Designing a nanobody against a DUF4926 protein

The starting design was a 124-residue nanobody modelled against a DUF4926 domain-containing protein from Cytophagales.

Target sequence, possibly a single domain of the protein: MDELKLYNVVALTRAISEHNLRRGDIGVLIDIGPNSHYMLEFADRNGVTYAMPIVSIEGLIKVYLHADMVE

Starting binder: EVQLVESGGGVVQPGGSLRLSCAASGFTFSLHFLYWYRQAAGIERELIASIDRRGTPSYVDSVKGRFTISRDNSENTMYLQMNSLRAEDTGLYYCAAREARGRGRRRPGRADYWGQGTLVTVSS

A model of the two together, with the target as the first chain:
């Protein structure tokens, strides 16, 4: 199992409706919490942060993308 | 000058409650995402809860259902209501703030501002 590290790109495995986030939305890991919890950052296409939820490992997967995965 | 000042820590029995406050000054409070971290003796600070600018909270599983984070932008204050406290909740509790502005490269794990901490001791 690949270990999650800061600035890994991740996708949600389920919606987080209180943050208006959908299954499959792509964010960036910006802090590592205890017990496999992670702070993620979701930004719009202008780079403005609109959500920074704490998500458990069951709610995300690591995404291996080319360097042009912005916007 | 930026300040974050935590208060409300103390000694409580297991099952007890405490309410922590984080009073902020020197920056535009409403533009910041806010967090609570805690640190037990001998380990690094760990993230426990966050709240966005609109008041939407997130929690790690170990505190979910027991802790409630909130903010009052008119008072420049964030709160942490801690219920059903357990011995493992013992530690120094820090508030932190991070501005929600355009994305550039970010330092790993860094918040923009940190408080000094308030001590919570849960003992039987």
């Amino acid at each position: 199992m690949d270990e999650l590290k800061l600035y890994n790109v991740v996708a949600l495995t389920r919606a987080i409706s209180e943050h208006n986030l959908r299954r499959g939305d792509i964010g960036v890991l910006i802090d590592i919490g205890p017990n496999s919890h992670y702070m993620l950052e979701f930004a719009d296409r202008n780079g403005v942060t609109y959500a920074m939820p704490i998500v458990s490992i069951e709610g995300l997967i690591k995404v291996y993308l080319h360097a042009d995965m912005v916007e | 000058e930026v300040q974050l000042v935590e208060s409300g820590g103390g000694v409580v029995q297991p099952g007890g409650s405490l309410r922590l406050s984080c009073a902020a000054s020197g920056f535009t409070f409403s533009l910041h995402f806010l967090y609570w971290y805690r640190q037990a003796a001998g380990i690094e600070r760990e993230l426990i809860a966050s709240i966005d600018r609109r008041g939407t909270p997130s929690y790690v599983d170990s505190v979910k259902g027991r802790f409630t984070i909130s903010r009052d932008n008119s008072e420049n204050t964030m709160y942490l209501q801690m219920n059903s406290l357990r011995a493992e909740d013992t530690g120094l509790y820090y508030c932190a703030a991070r501005e929600a502005r355009g994305r550039g490269r970010r330092r790993p794990g860094r918040a923009d501002y940190w408080g000094q901490g308030t001590l919570v001791t849960v003992s039987s």

Numbering runs sequentially along each chain, without an antibody scheme. Structures and outcomes alike were computed: a prediction, not an assay, settled each comparison.

The binder lay across the target's strands and neighbouring loops, using both CDRs and framework. Its F33, Y35, L47, S50 and R98 covered a largely hydrophobic patch around target M39, M52 and I54. Binder Y37 and D61 hydrogen-bonded to target D31 and H37, respectively, while CDR2 reached target E18 and H19, and CDR3 reached target Y7 and I30. Each candidate was made from, and compared with, the best design so far, called the reference.

The first candidate carried Y35M in CDR1, and its predicted binding was greatly improved. Methionine lay against target M39 and M52, as tyrosine had. Elsewhere, binder R98 gained a salt bridge to target E41, while binder S58 lost its hydrogen bond to target H19. A slimmer, flexible side chain may have let the surfaces settle together. This became the reference.

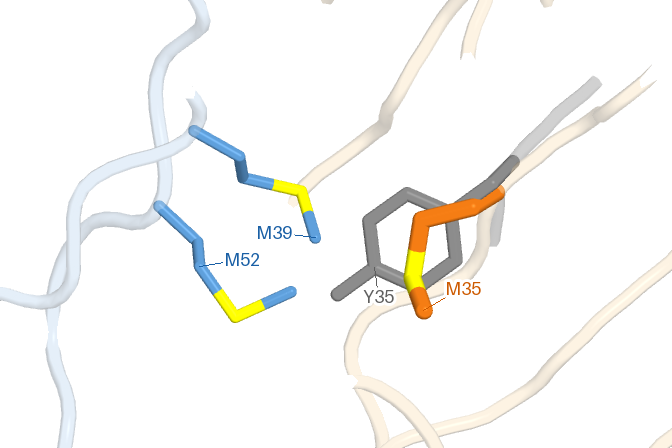
Y35M beside target M39 and M52, with the old side chain gray, the new one orange and target residues blue. The close-ups each come from a single predicted structure, whose polar contacts are dashed; only those that persist from model to model count as bonds in the text.

With T56V in CDR2, the binder was predicted to perform like the reference, which was kept. Valine met target E18 and H19 just as the similarly shaped threonine did, suggesting that the hydroxyl contributed little.

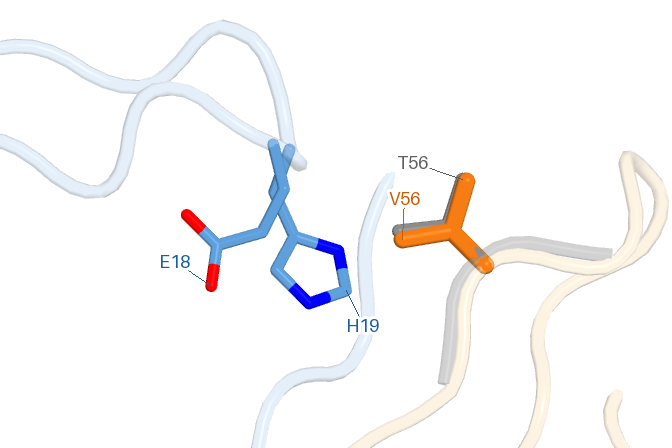
T56V with target E18 and H19.

The CDR3 mutation R103P left modelled binding about as it was and was not adopted. Arginine had only brushed target N46 and G47, and proline only brushed target E41, so little was lost or gained.

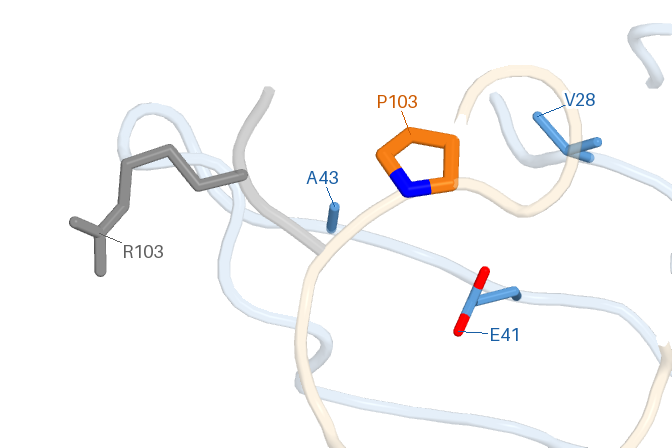
R103P near target V28, E41 and A43, with the old binder laid onto the new pose.

For the CDR3 variant R98K, predicted binding was impaired. Lysine still rested against target I30 and M52 but lost the salt bridge to E41. The charge was the same, so arginine's longer reach and broad guanidinium group probably mattered. R98 stayed.

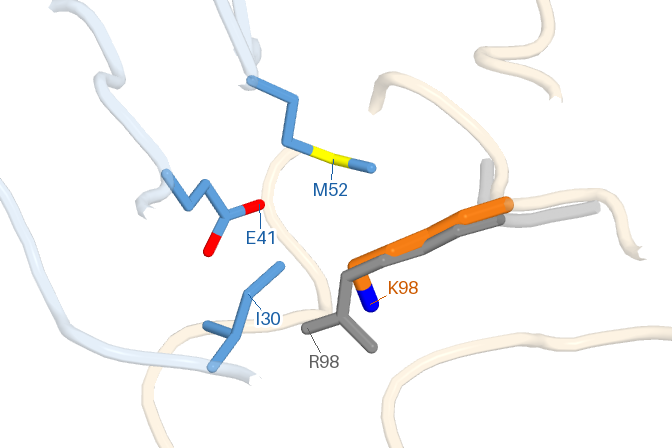
R98K with target I30, E41 and M52.

Carrying G102R in CDR3, the binder outperformed the reference in the prediction. Glycine had offered a backbone hydrogen bond to target G47; arginine kept it and added a salt bridge to target E41. Binder R98 also gained a hydrogen bond to target T49. A second positive group at the glutamate plausibly explained the gain, and the mutation was carried forward.

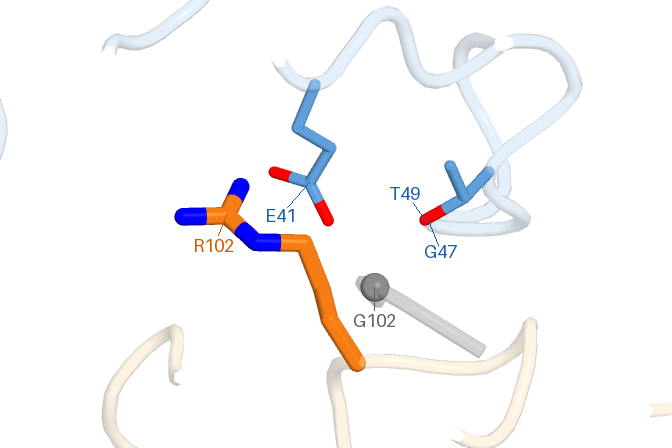
G102R with target E41, G47 and T49.

On this new reference, R98K weakened predicted binding and was dropped. Lysine touched target I30 and M52 but made neither the bridge to E41 nor the hydrogen bond to T49. Binder R102 lost its own bridge too, suggesting that R98 helped organize the site.

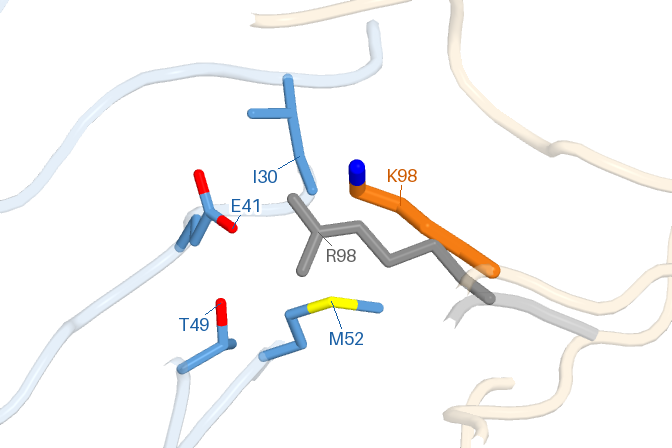
R98K with target I30, E41, T49 and M52.

Computed binding of the CDR2 variant S58I was severely impaired, and serine stayed. It had nestled against target P53 and I54, hydrogen-bonding to the I54 backbone. Isoleucine adds branched bulk and has no hydroxyl, either of which could have been responsible, but the mutant could not be placed reliably on the target.

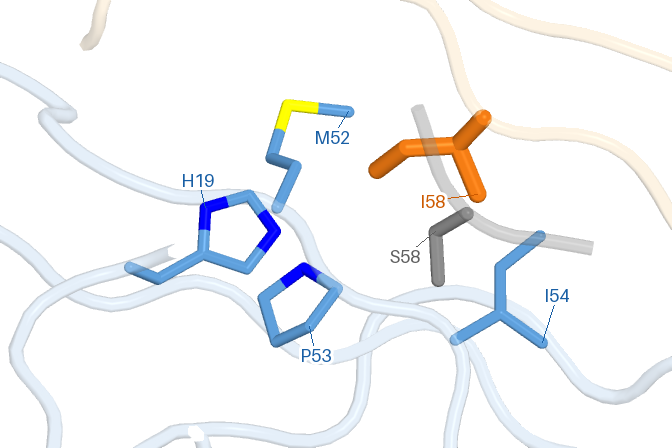
S58I with target H19, M52, P53 and I54.

With R102N in CDR3, the binder was predicted to underperform the reference, so arginine was kept. Asparagine merely grazed target G47, giving up the backbone hydrogen bond there and the salt bridge to E41. Binder R98 also lost its bond to target T49. A short, neutral amide apparently could not replace a long, charged side chain.

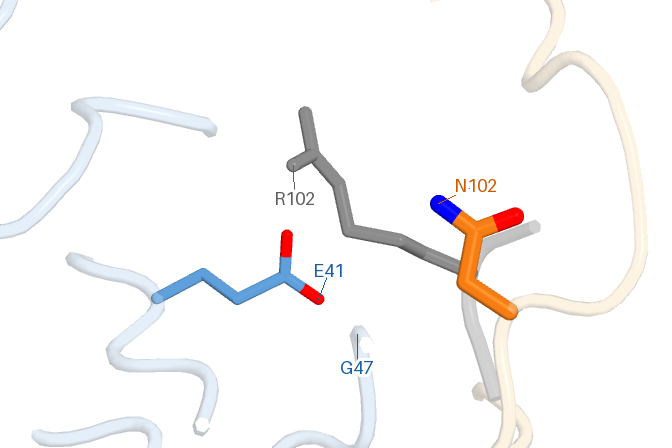
R102N with target E41 and G47.

The CDR2 mutation R54Y weakened modelled binding and was discarded. Arginine had only skimmed target E18 and N20, and tyrosine found no consistent partner. Such faint contacts did not explain the result, although longer-range attraction to E18 may have been lost.

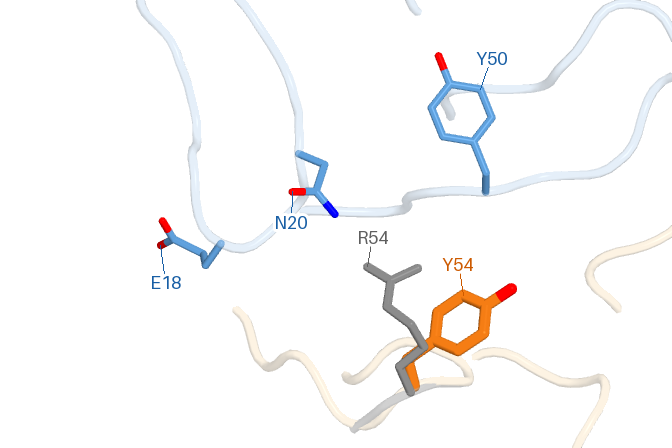
R54Y with target E18, N20 and Y50.

For R110W in CDR3, expected binding was greatly impaired. Tryptophan still touched target D31 but could not reproduce arginine's salt bridge to it. Binder R102 also lost its bonds to target E41 and G47, and binder R107 left target Y7. R110, which was retained, may therefore have anchored much of the loop.

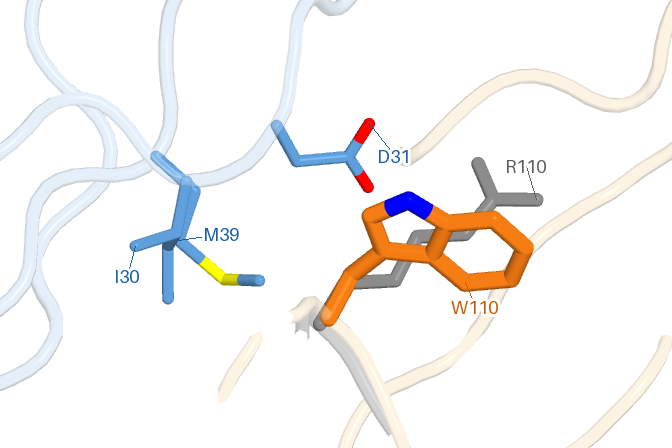
R110W with target I30, D31 and M39.

With S50R in CDR2, the binder fell far below the reference in predicted binding and was set aside. Serine had hydrogen-bonded to the backbone of target M52 and touched I54. No dependable arrangement emerged for the mutant, perhaps because a bulky, charged group was hard to bury against this hydrophobic patch.

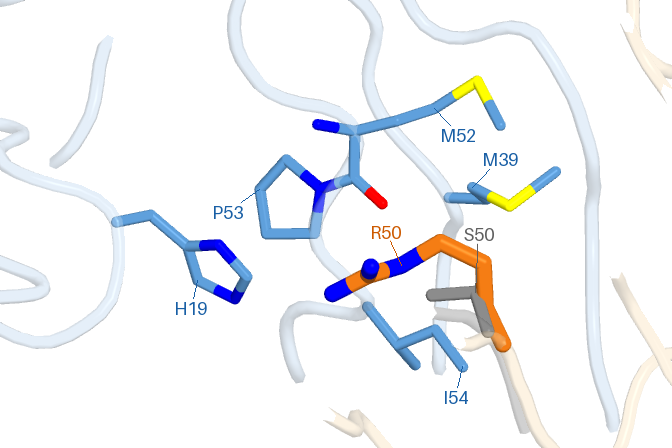
S50R with target H19, M39, M52, P53 and I54.

The CDR3 mutation R98D sharply weakened computed binding and was rejected. Arginine's links to target E41, T49 and M52 disappeared, and aspartate formed no lasting contact in their place. It was probably too short to cover M52, and its negative charge would tend to repel E41.

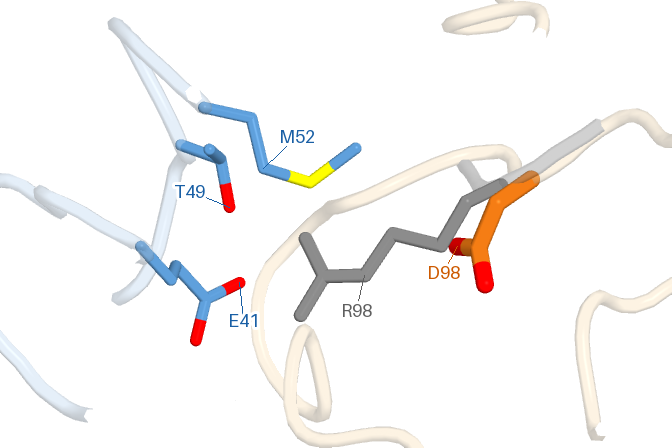
R98D with target E41, T49 and M52.

Predicted binding of the CDR3 variant R107Y was essentially unchanged, and the reference stood. Both side chains leaned on target Y7. An aromatic ring can pair with either a guanidinium group or another ring, which may explain the tolerance.

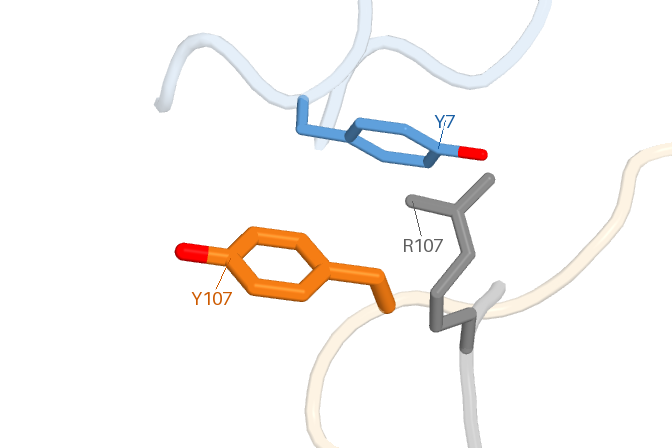
R107Y with target Y7.

With S58Y in CDR2, the binder was predicted to underperform the reference by a wide margin, and its position on the target became uncertain. Tyrosine has a hydroxyl, but probably too far out to copy serine's bond to the target I54 backbone. Together with S58I, this suggested a tight site suited to a small polar residue. Serine remained.

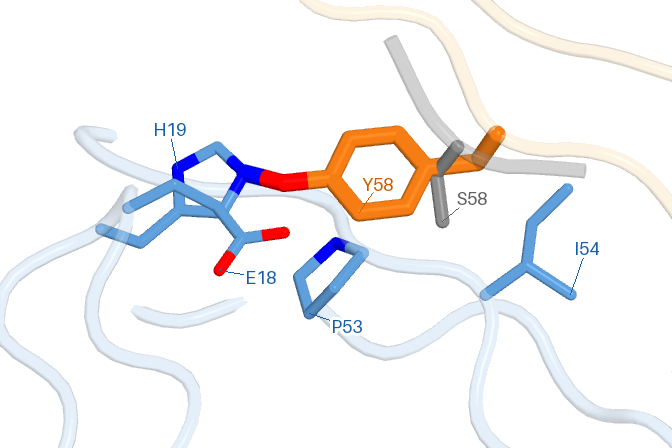
S58Y with target E18, H19, P53 and I54.

The CDR2 mutation S50L greatly weakened modelled binding and was not kept. Leucine reached target M39, M52 and I54 but gave up serine's hydrogen bond to the M52 backbone. Binder M35 lost contact with target M39, as did binder F33 with target Y50. The branched side chain may have crowded its neighbours despite matching the patch's hydrophobic character.

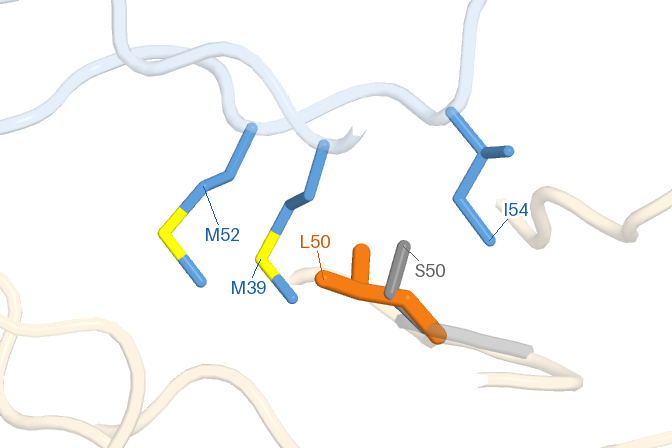
S50L with target M39, M52 and I54.

For F33S in CDR1, predicted binding was impaired, so phenylalanine stayed. Its ring had spanned target T49, Y50, A51 and M52, whereas serine reached only M52. Hydrogen bonds elsewhere were both gained and lost, but the shrunken hydrophobic cover was the simplest explanation.

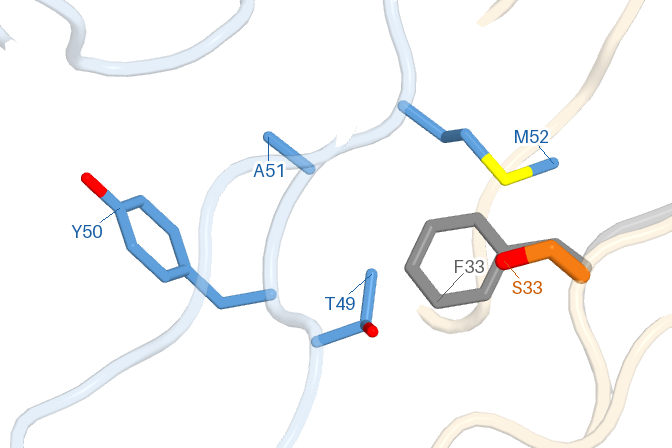
F33S with target T49, Y50, A51 and M52.

Carrying Y59F in CDR2, the binder performed like the reference in the prediction, and the reference was retained. Either ring made only glancing contact with target H37 and I54, so the hydroxyl appeared dispensable.

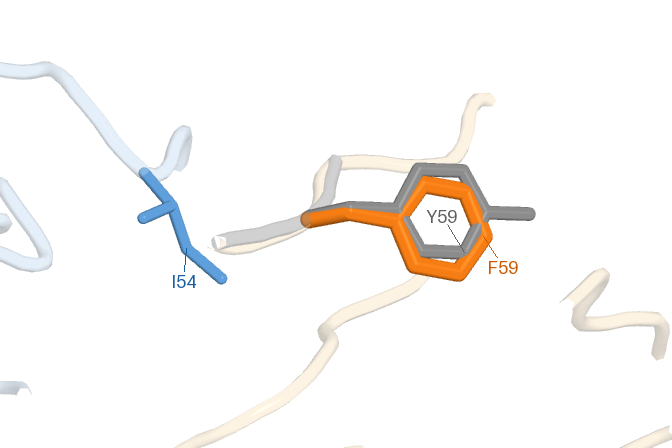
Y59F with target I54.

The CDR2 mutation S50M strengthened predicted binding and gave a new reference. Methionine traded serine's hydrogen bond for hydrophobic contact across target M39, M52 and I54. Leucine had touched the same residues, and both mutations cost binder F33 its contact with target Y50. Here, however, binder M35 stayed against target M39. An unbranched, flexible and uncharged chain could probably fill the space without displacing that neighbour.

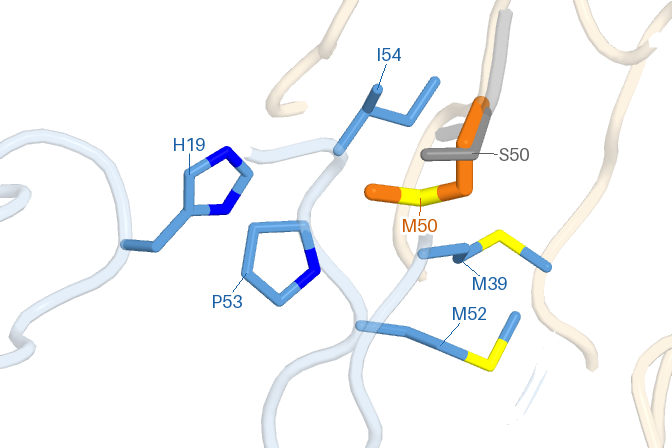
S50M with target H19, M39, M52, P53 and I54.

When R98K was made on this reference, computed binding was impaired, and arginine stayed. This time lysine did bridge to target E41, but the hydrogen bond to T49 was lost. Binder A100 also lost a hydrogen bond to target T49, and binder R102 its bonds to target E41 and G47. Arginine's value thus seemed to include the surrounding network as well as its own salt bridge.

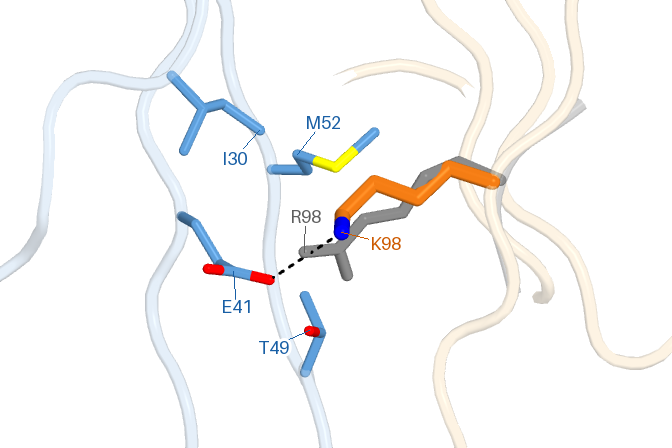
R98K beside target I30, E41, T49 and M52.

The best design overall combined Y35M, S50M and G102R. It was predicted to bind far better than the starting design, with moderate confidence in the modelled interface.

Final binder: EVQLVESGGGVVQPGGSLRLSCAASGFTFSLHFLMWYRQAAGIERELIAMIDRRGTPSYVDSVKGRFTISRDNSENTMYLQMNSLRAEDTGLYYCAAREARRRGRRRPGRADYWGQGTLVTVSS

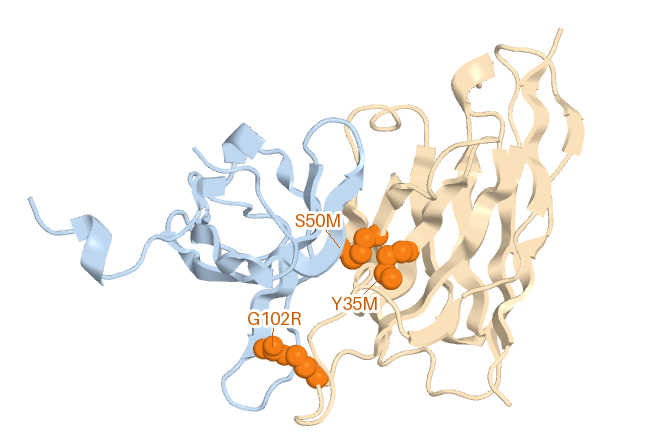
The whole final complex, with the target pale blue, the binder pale orange and the side chains changed by Y35M, S50M and G102R as orange spheres.

Against this target, the predictions favored flexible hydrophobic side chains over the patch formed by target M39, M52 and I54. Methionine suited binder positions 35 and 50, alongside the broad ring of binder F33. Shape appeared to matter as much as hydrophobicity, since leucine and methionine at position 50 gave opposite outcomes. Binder position 58 did best with a small serine able to hydrogen-bond to the target I54 backbone.

At the target's acidic residues, the predictions favored arginine: binder R98 and R102 at target E41, and binder R110 at target D31. Binder positions 56, 59, 103 and 107 tolerated the one replacement tried at each, while the framework contacts, including binder Y37, L47 and D61, went untested. The binder changes to avoid were bulk at 58, leucine or arginine at 50, serine at 33, tyrosine at 54, and replacement of the salt-bridging arginines, even by lysine at 98.